# Editing a nanobody against a Bacillota C_GCAxxG_C_C family protein

The target is a C_GCAxxG_C_C family protein from Bacillota: MTRMEETEALRARTDVHYNCCQSVLVPFADLCGLDKETAFKLGANFGSGMRHGSTCGAVTGALMVLGLAGKGADEATALMRRFREKNQVLDCANLLRLAKERGEERKCHCDRMVYEAVELLEELLGGE

The starting nanobody, numbered sequentially along its chain: EVQLVESGGGLVQAGGSLRLSCVASGILIRRTWMAWYRQPPGNERDWVATILLGITYYADSVKGRFTVSRDNAKNTLYLQMNSLEPEDTATYYCWDTKNNIWGQGTLVTVSS

Co-folded model of the target and the binder:
Amino acid sequence: MTRMEETEALRARTDVHYNCCQSVLVPFADLCGLDKETAFKLGANFGSGMRHGSTCGAVTGALMVLGLAGKGADEATALMRRFREKNQVLDCANLLRLAKERGEERKCHCDRMVYEAVELLEELLGGE
Amino acid sequence: EVQLVESGGGLVQAGGSLRLSCVASGILIRRTWMAWYRQPPGNERDWVATILLGITYYADSVKGRFTVSRDNAKNTLYLQMNSLEPEDTATYYCWDTKNNIWGQGTLVTVSS
Repeated sequence: MTRMEETEALRARTDVHYNCCQSVLVPFADLCGLDKETAFKLGANFGSGMRHGSTCGAVTGALMVLGLAGKGADEATALMRRFREKNQVLDCANLLRLAKERGEERKCHCDRMVYEAVELLEELLGGE
Repeated sequence: EVQLVESGGGLVQAGGSLRLSCVASGILIRRTWMAWYRQPPGNERDWVATILLGITYYADSVKGRFTVSRDNAKNTLYLQMNSLEPEDTATYYCWDTKNNIWGQGTLVTVSS
């Protein structure tokens, strides 16, 4: 199962809720030296922009993966720049405002953010 | 070059059905994130449905009536619209959300 396939499965679950941060971090737990239960707990308070509309949980989860994979400021900056190029902003509150303006359902929007973050991670971690 | 071409719009009576098509070139539809939007006369473009990988999402106003799907062999995105109402009258656009490419649109008119 690819990391993207695992991410999609987590976002589709109805029995356990995975927030945006958990949904990015858990599929990469092995790369990060974490078991999946620890990764789940670590990301638990980073959904909804750290519960107050700040940096998107998908971005935060991706930054956690980069750090644990031994990547530094260059990769973190590249991830955030590329995310902003596609989405205009990085914070949960403004991302949701833009989604609401185009009528997009919150779940659909948040899933797109998660999948975009996972794709950026794969490109930055090894995809050449 | 990525191009999206919608078709299948037309005039239909309320309660009827239409199937819209969006033929893609320059990308594989099964490997991108596709959406349908619509722009009613005199109004803003508004979200209708999205397909991400294998999961589908629908605006509340179309749930249970519209179905988005893909045909990978034809590289074509579909919107099956059933139980059409006059409020569904709009120009319908497909959007490749990953590459930020829009089609030209196809007009759907639903008469009373």

All structures and binding outcomes here are computational predictions, and none has been measured.

## Trial 1: L52H

The L52H variant is set against the starting design, our first incumbent, and its predicted binding is inferior. The binder's Leu52, in CDR2, rests against Asp111, Arg112 and Tyr115 on a target helix. A polar imidazole may fit that spot less well than leucine, but the variant has no reliable pose in which to check. Leu52 stays.

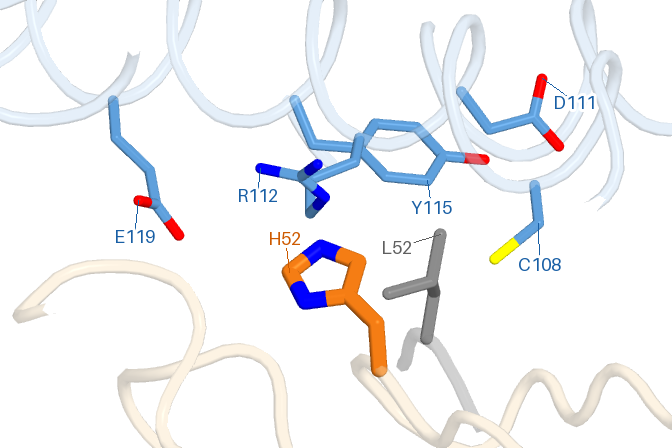
L52H near target Asp111, Arg112 and Tyr115, with the old side chain gray, the new one orange and target residues blue. In every panel, a dashed line is a polar contact in that particular model; the text goes by what most predictions agree on, which may be fewer bonds.

## Trial 2: T97D

If the binder undergoes T97D, its complex is predicted to form about as readily. Thr97 in CDR3 only grazes target Arg112, whereas aspartate makes salt bridges to target Lys86 and Arg112 and a backbone hydrogen bond to Lys86.

However, it also sits near the target's negative Glu116, and CDR2 loses contacts with target Met4, Glu8 and Asp111. The gains and costs may cancel, and the edit is not kept.

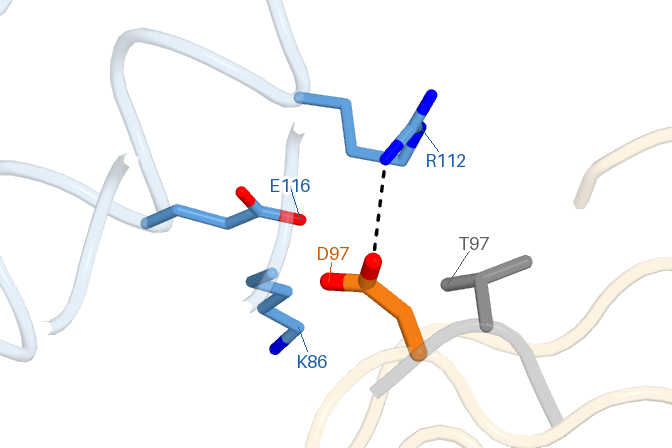
T97D with target Lys86, Arg112 and Glu116.

## Trial 3: L52E and K98D

If the binder takes on L52E and K98D, its predicted engagement is impaired. The incumbent's Lys98 forms a salt bridge with target Glu119, and its Leu52 touches target Asp111, so both edits put an acid near an acid. Repulsion is plausible, though the variant cannot be placed with confidence and the blame cannot be divided. Both are dropped.

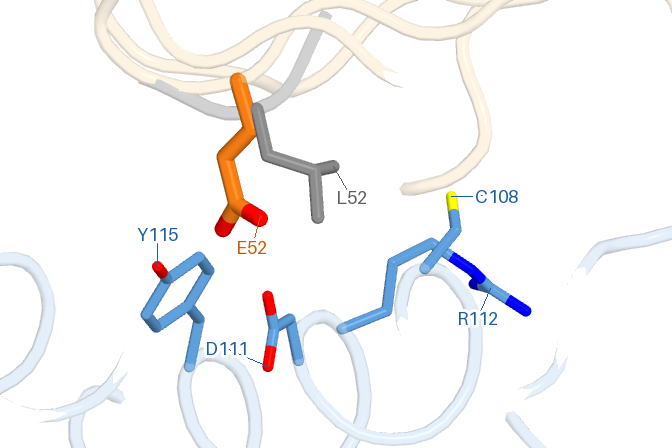
L52E, laid onto the earlier design's pose, with target Asp111, Arg112 and Tyr115.

## Trial 4: K98Y

For K98Y, the model expects binding to fall. Tyrosine is bulky and neutral, so it cannot replace the salt bridge from binder Lys98 to target Glu119. No dependable pose emerges, but this single edit suggests that positive charge is useful here. The incumbent stands.

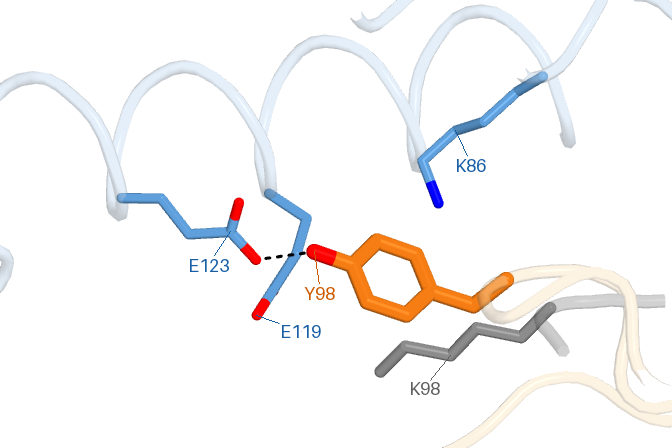
K98Y with target Lys86, Glu119 and Glu123.

## Trial 5: L53I and I55T

Owing to L53I and I55T together, the modelled complex strengthens. Binder Ile53 touches target Met4, Glu8 and Tyr115 just as leucine did, while Thr55 only brushes the Glu8 that isoleucine leaned on. Farther away, binder Lys98 gains a backbone hydrogen bond to target Lys86.

Taking a greasy side chain away from a carboxylate may help, but neither edit can be credited alone. Both enter the incumbent.

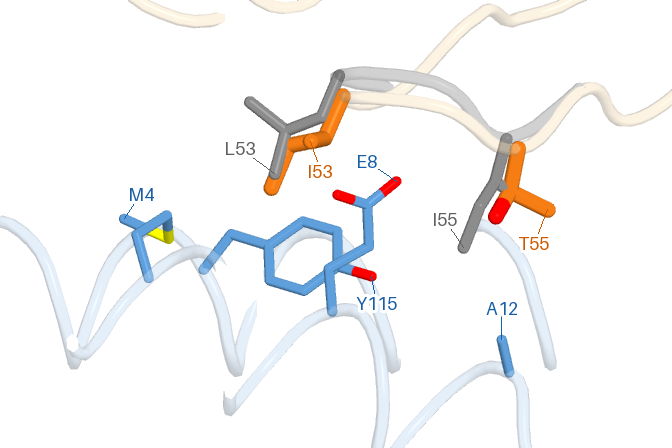
L53I and I55T with target Met4, Glu8 and Tyr115.

## Trial 6: L52H

On the updated incumbent, L52H gives a large loss of predicted affinity. Binder Leu52 still lies against target Asp111, Arg112 and Tyr115, and replacing it again leaves no trustworthy pose. The edits at binder positions 53 and 55 are apparently not enough to accommodate histidine, so leucine remains.

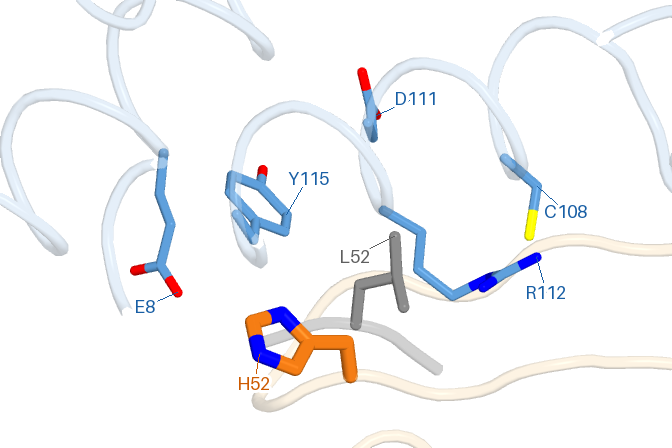
L52H with target Glu8, Asp111, Arg112 and Tyr115.

## Trial 7: Y57G and K98E

Set against the incumbent, the variant with Y57G and K98E is far inferior in predicted binding. Binder Tyr57 covers target Lys107, Cys108 and Asp111 and hydrogen-bonds to that aspartate, and glycine has no side chain to do either job. Meanwhile, K98E reverses the charge facing target Glu119. Either could hurt, and without a credible pose they cannot be told apart. Neither is kept.

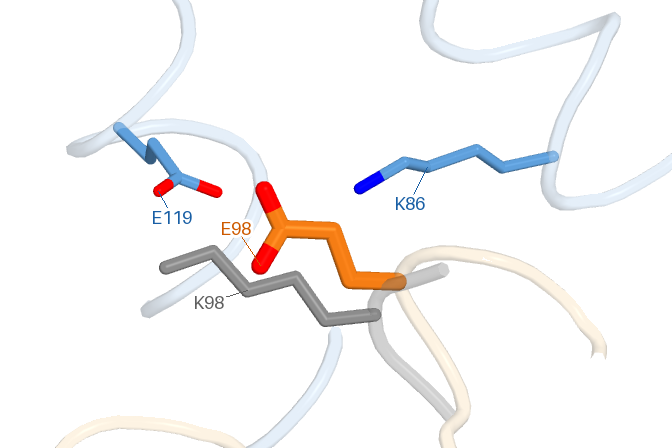
K98E, laid onto the earlier design's pose, with target Lys86 and Glu119.

## Trial 8: T50I and Y57R

With T50I and Y57R, the complex is expected to form much less readily. Binder Thr50 and Tyr57 both touch target Cys108. Isoleucine may crowd that spot, while arginine removes the aromatic ring and brings positive charge near target Lys107. These remain guesses, since the variant's placement is uncertain. The incumbent is unchanged.

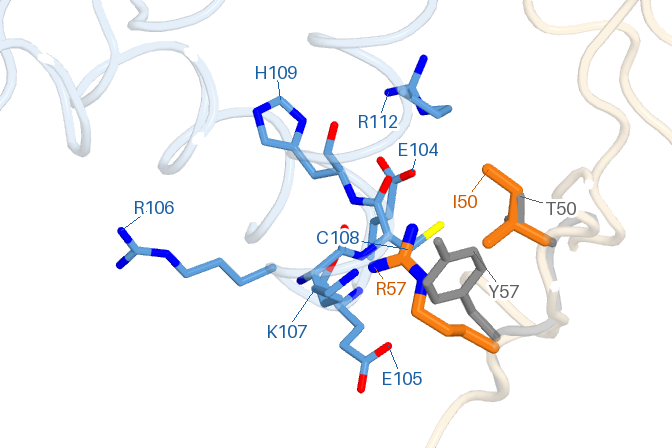
Y57R and T50I, laid onto the earlier design's pose, with target Glu105, Lys107, Cys108 and Arg112.

## Trial 9: L52H and G54R

If the binder takes on L52H and G54R, its modelled engagement is enhanced. Leu52 lay against target Asp111, Arg112 and Tyr115, but His52 meets target Met4, Glu8 and Tyr115 and hydrogen-bonds to Glu8. Binder Arg54 keeps glycine's backbone hydrogen bond to Glu8. Around them, binder Thr55 gains its own backbone bond to Glu8, Ile53 trades target Tyr115 for Glu5, and binder Trp33 reaches target Arg112.

L52H alone did badly on this same incumbent in trial 6, so G54R makes the difference. Arginine may favor another loop shape or complement the acidic target helix, but its own contacts do not show why. Both edits carry forward.

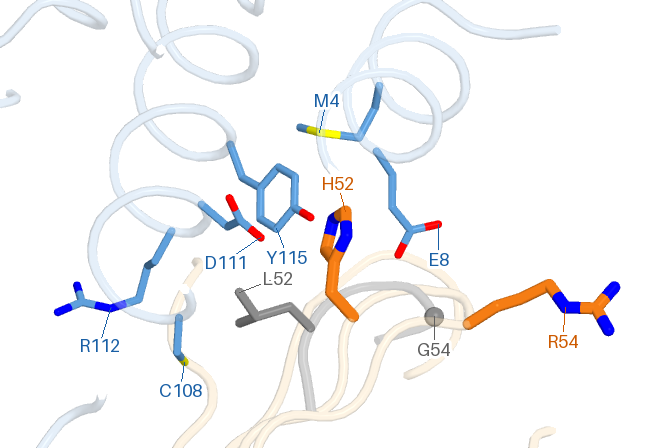
L52H and G54R with target Met4, Glu8, Asp111, Arg112 and Tyr115.

## Trial 10: Y57G

For Y57G alone, the model expects binding to fall sharply. Binder Tyr57 now hydrogen-bonds to target Tyr115 as well as Asp111, while still lying across Lys107 and Cys108. Glycine gives up that side chain and may loosen the backbone too, and no convincing pose results. Tyr57 is retained.

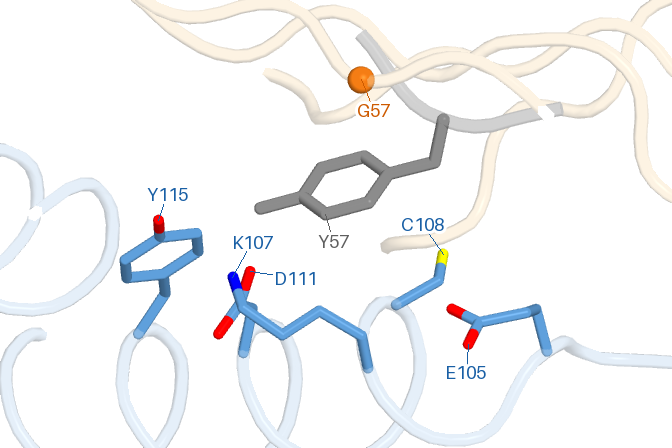
Y57G with target Lys107, Cys108, Asp111 and Tyr115.

## Trial 11: T55N

Owing to T55N, the predicted complex weakens. Binder Thr55 holds target Glu8 through both backbone and side-chain hydrogen bonds. Asparagine keeps the backbone bond and the packing, but its side chain bonds to target Tyr115 instead. A hydroxyl paired with the charged Glu8 seems to be worth more, and Thr55 stays.

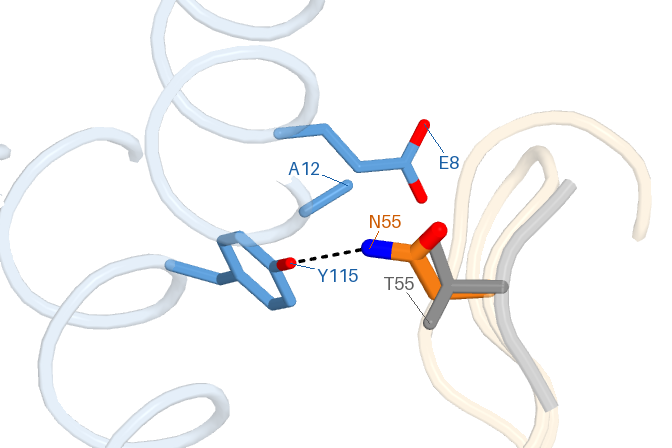
T55N with target Glu8, Ala12 and Tyr115.

## Trial 12: T55V and Y57F

The pair T55V and Y57F brings a large loss of predicted affinity. Each edit roughly preserves shape while removing a hydroxyl: binder Thr55's bonds to target Glu8, and binder Tyr57's to target Asp111 and Tyr115. That points to hydrogen bonding as important, although there is no reliable pose and the two losses are not separated. Both edits are rejected.

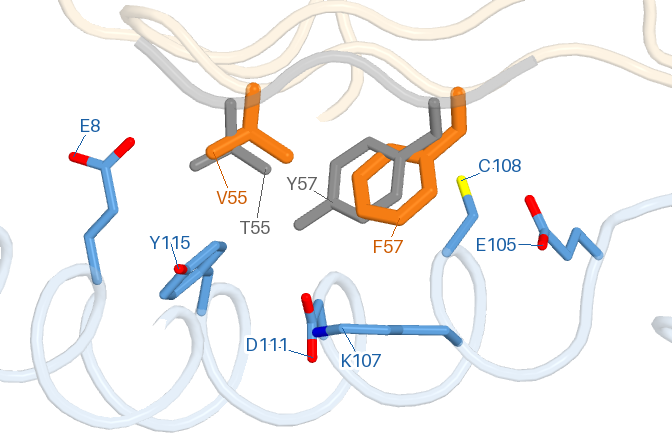
Y57F and T55V with target Glu8, Asp111 and Tyr115.

## Trial 13: H52F and T97S

Compared with the incumbent, the variant carrying H52F and T97S has inferior computed binding. Binder Phe52 touches target Met4, Glu8 and Tyr115 as histidine does, but cannot hydrogen-bond to Glu8. Binder Thr55 also loses its packing against Glu8, and Tyr57 its bond to target Tyr115.

Binder Ser97 keeps the backbone bond to target Lys86 and adds a hydrogen bond to Glu116, while binder Arg31 and Trp95 pick up target Glu5 and Arg112, respectively. These gains apparently fail to cover the losses in CDR2, and neither edit is kept.

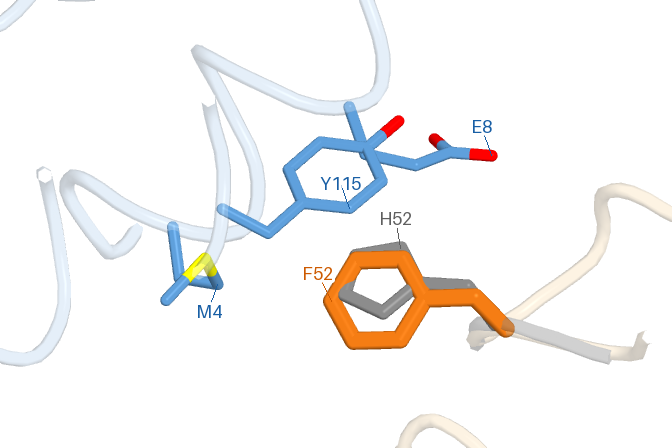
H52F with target Met4, Glu8 and Tyr115.

## Trial 14: W33K

If the binder undergoes W33K, its complex is predicted to form far less readily. Trp33 in CDR1 sits against target Arg112, Tyr115 and Glu116. Lysine could in principle pair with Glu116, but it replaces a broad nonpolar surface with a charge beside Arg112. That is a plausible cost, with no firm pose to confirm it. The edit is discarded.

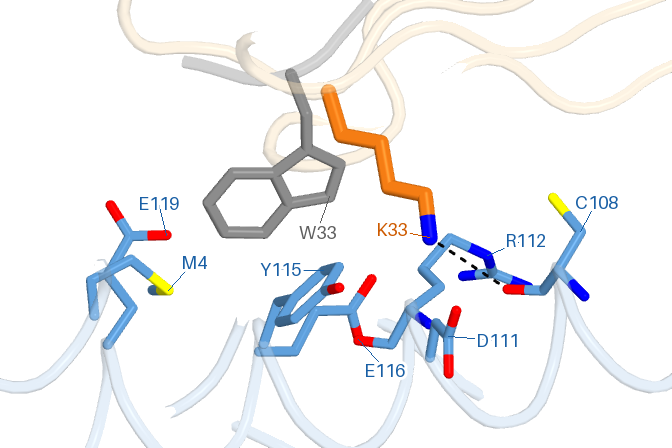
W33K with target Arg112, Tyr115 and Glu116.

## Trial 15: W33L

With W33L, the binder's engagement is expected to be enhanced. Leucine keeps contact with target Arg112 and Tyr115 and lets go of Glu116. Binder Trp95 now meets Arg112, and binder Ile53 exchanges packing against target Glu8 for a backbone hydrogen bond to it. Binder Lys98 loses its salt bridge to target Glu119.

Taken with the lysine result, this suggests that position 33 needs nonpolar character more than a large ring. Leu33 joins the incumbent.

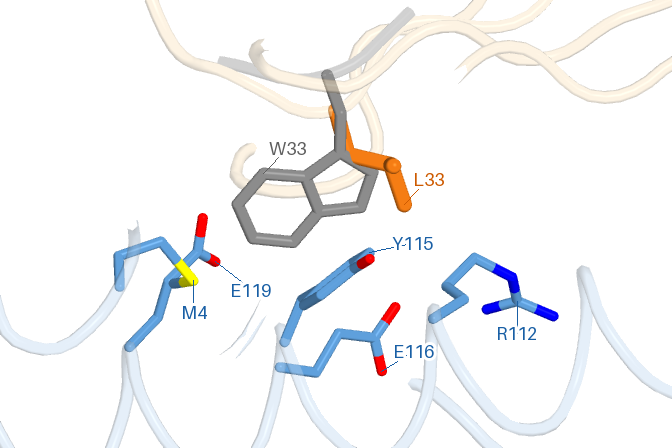
W33L with target Arg112, Tyr115 and Glu116.

## Trial 16: H52F and R54K

For H52F with R54K, the model expects binding to fall. Binder Lys54 preserves the backbone bond to target Glu8, while Phe52 again keeps the packing but loses histidine's hydrogen bond. Binder Lys98 regains its salt bridge to target Glu119 but releases Lys86, and binder Trp95 leaves target Arg112.

Both Phe52 variants lack the same bond to Glu8, which makes it a reasonable suspect, although neither tests H52F alone. The incumbent holds.

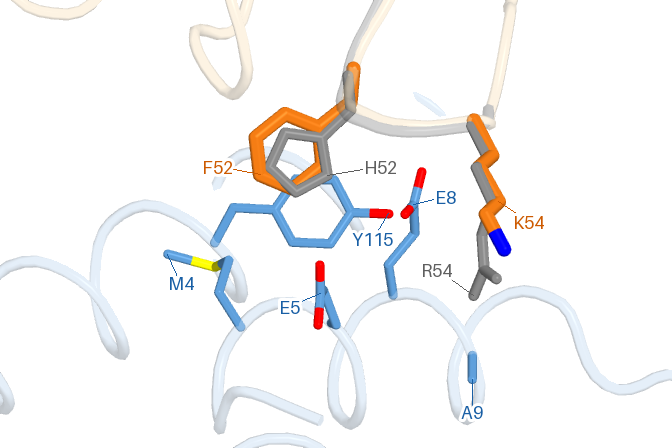
H52F and R54K with target Met4, Glu5, Glu8 and Tyr115.

## Trial 17: T97D

Owing to T97D, the modelled complex strengthens. Binder Asp97 keeps threonine's backbone bond to target Lys86 and adds salt bridges to Lys86 and Arg112, despite lying against the like-charged Glu116. Binder Asn100 gains contact with Lys86 as binder Lys98 loses its backbone bond there.

The same salt bridges brought no net benefit in trial 2, where CDR2 lost contacts. This time the remodelled CDR2 keeps its hold, which may explain the difference. Asp97 is carried forward.

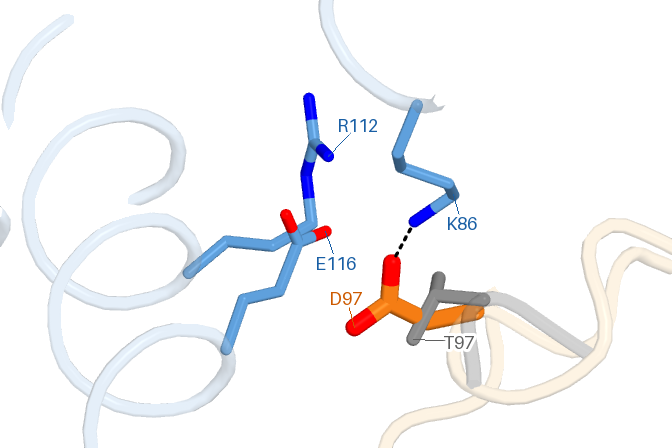
T97D with target Lys86, Arg112 and Glu116.

## Trial 18: I53L and D97Y

Combining I53L and D97Y gives a large loss of predicted affinity. Binder Tyr97 touches target Lys86, Arg112 and Glu116 and hydrogen-bonds to Asn87, but forfeits the salt bridges and aspartate's backbone bond. Binder Leu53 lies against target Met4, Glu5 and Glu8 without isoleucine's backbone bond to Glu8. Binder Leu33 and His52 also lose packing against target Tyr115 and Glu8, respectively.

The new contacts seem a poor exchange for the polar ones lost, though either edit could be responsible. Both are dropped.

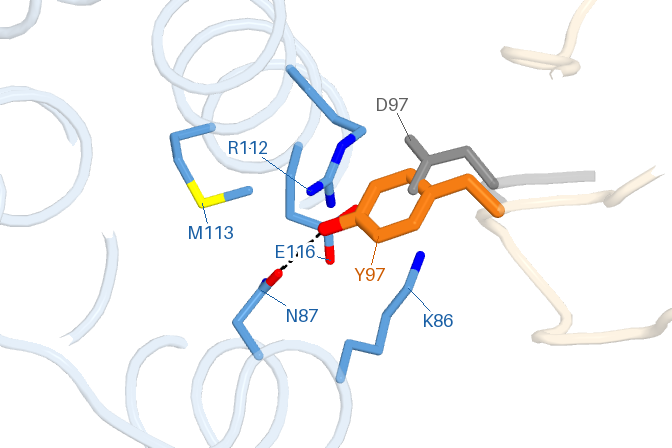
D97Y with target Lys86, Asn87, Arg112 and Glu116.

## Trial 19: K98R

The K98R variant is set against the incumbent, and its predicted binding is about the same. Binder Lys98 touches target Glu119, whereas arginine forms a salt bridge with it. Either positive side chain seems to serve, with little extra value in the bridge itself. Lys98 stays.

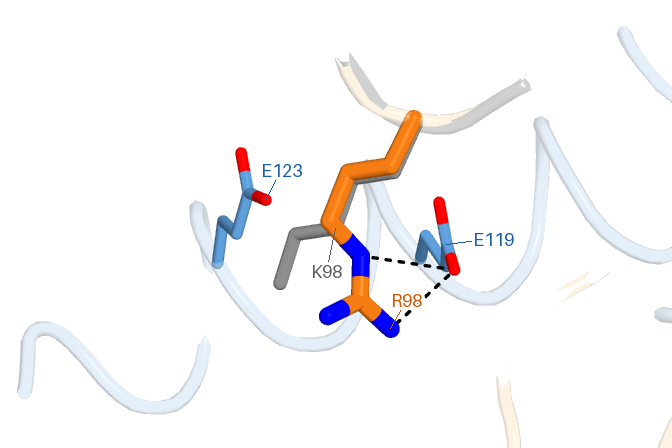
K98R with target Glu119 and Glu123.

## The final design and what the target wants

The overall best is the design from trial 17, which carries W33L, L52H, L53I, G54R, I55T and T97D. It is predicted to bind far better than the start, with a confidently modelled interface.

Its sequence: EVQLVESGGGLVQAGGSLRLSCVASGILIRRTLMAWYRQPPGNERDWVATIHIRTTYYADSVKGRFTVSRDNAKNTLYLQMNSLEPEDTATYYCWDDKNNIWGQGTLVTVSS

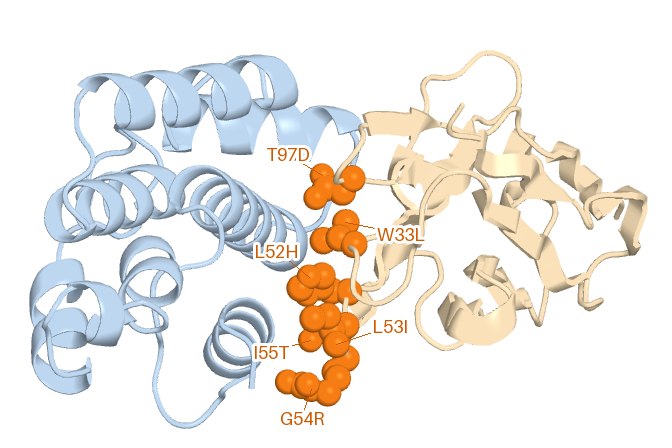
The whole final complex, with the target pale blue, the binder pale orange and side chains that differ from the start as orange spheres.

The predictions favor a CDR2 that surrounds target Glu8 with hydrogen bonds, using the side chains of binder His52 and Thr55 and backbone bonds at positions 53 to 55. Histidine at 52 is favored only in the company of Arg54. They also favor keeping binder Tyr57, with its ring over target Lys107 and Cys108 and its hydroxyl toward Asp111 and Tyr115.

Elsewhere on the binder, the preferred residues are a nonpolar leucine at 33 against target Arg112 and Tyr115, and lysine or arginine at 98 near target Glu119. Aspartate at 97, between target Lys86 and Arg112, helps once the other edits are in place. Framework Tyr37 and Trp47 meet the target around Arg102 in both the starting and final designs, but their preferences are untested.

The predictions argue against glycine at 57, lysine at 33, asparagine at 55 and tyrosine at 98. With less certainty, because the edits came in pairs, they also disfavor phenylalanine at 52, acids at 52 or 98, tyrosine at 97, and removing the hydroxyls at 55 and 57.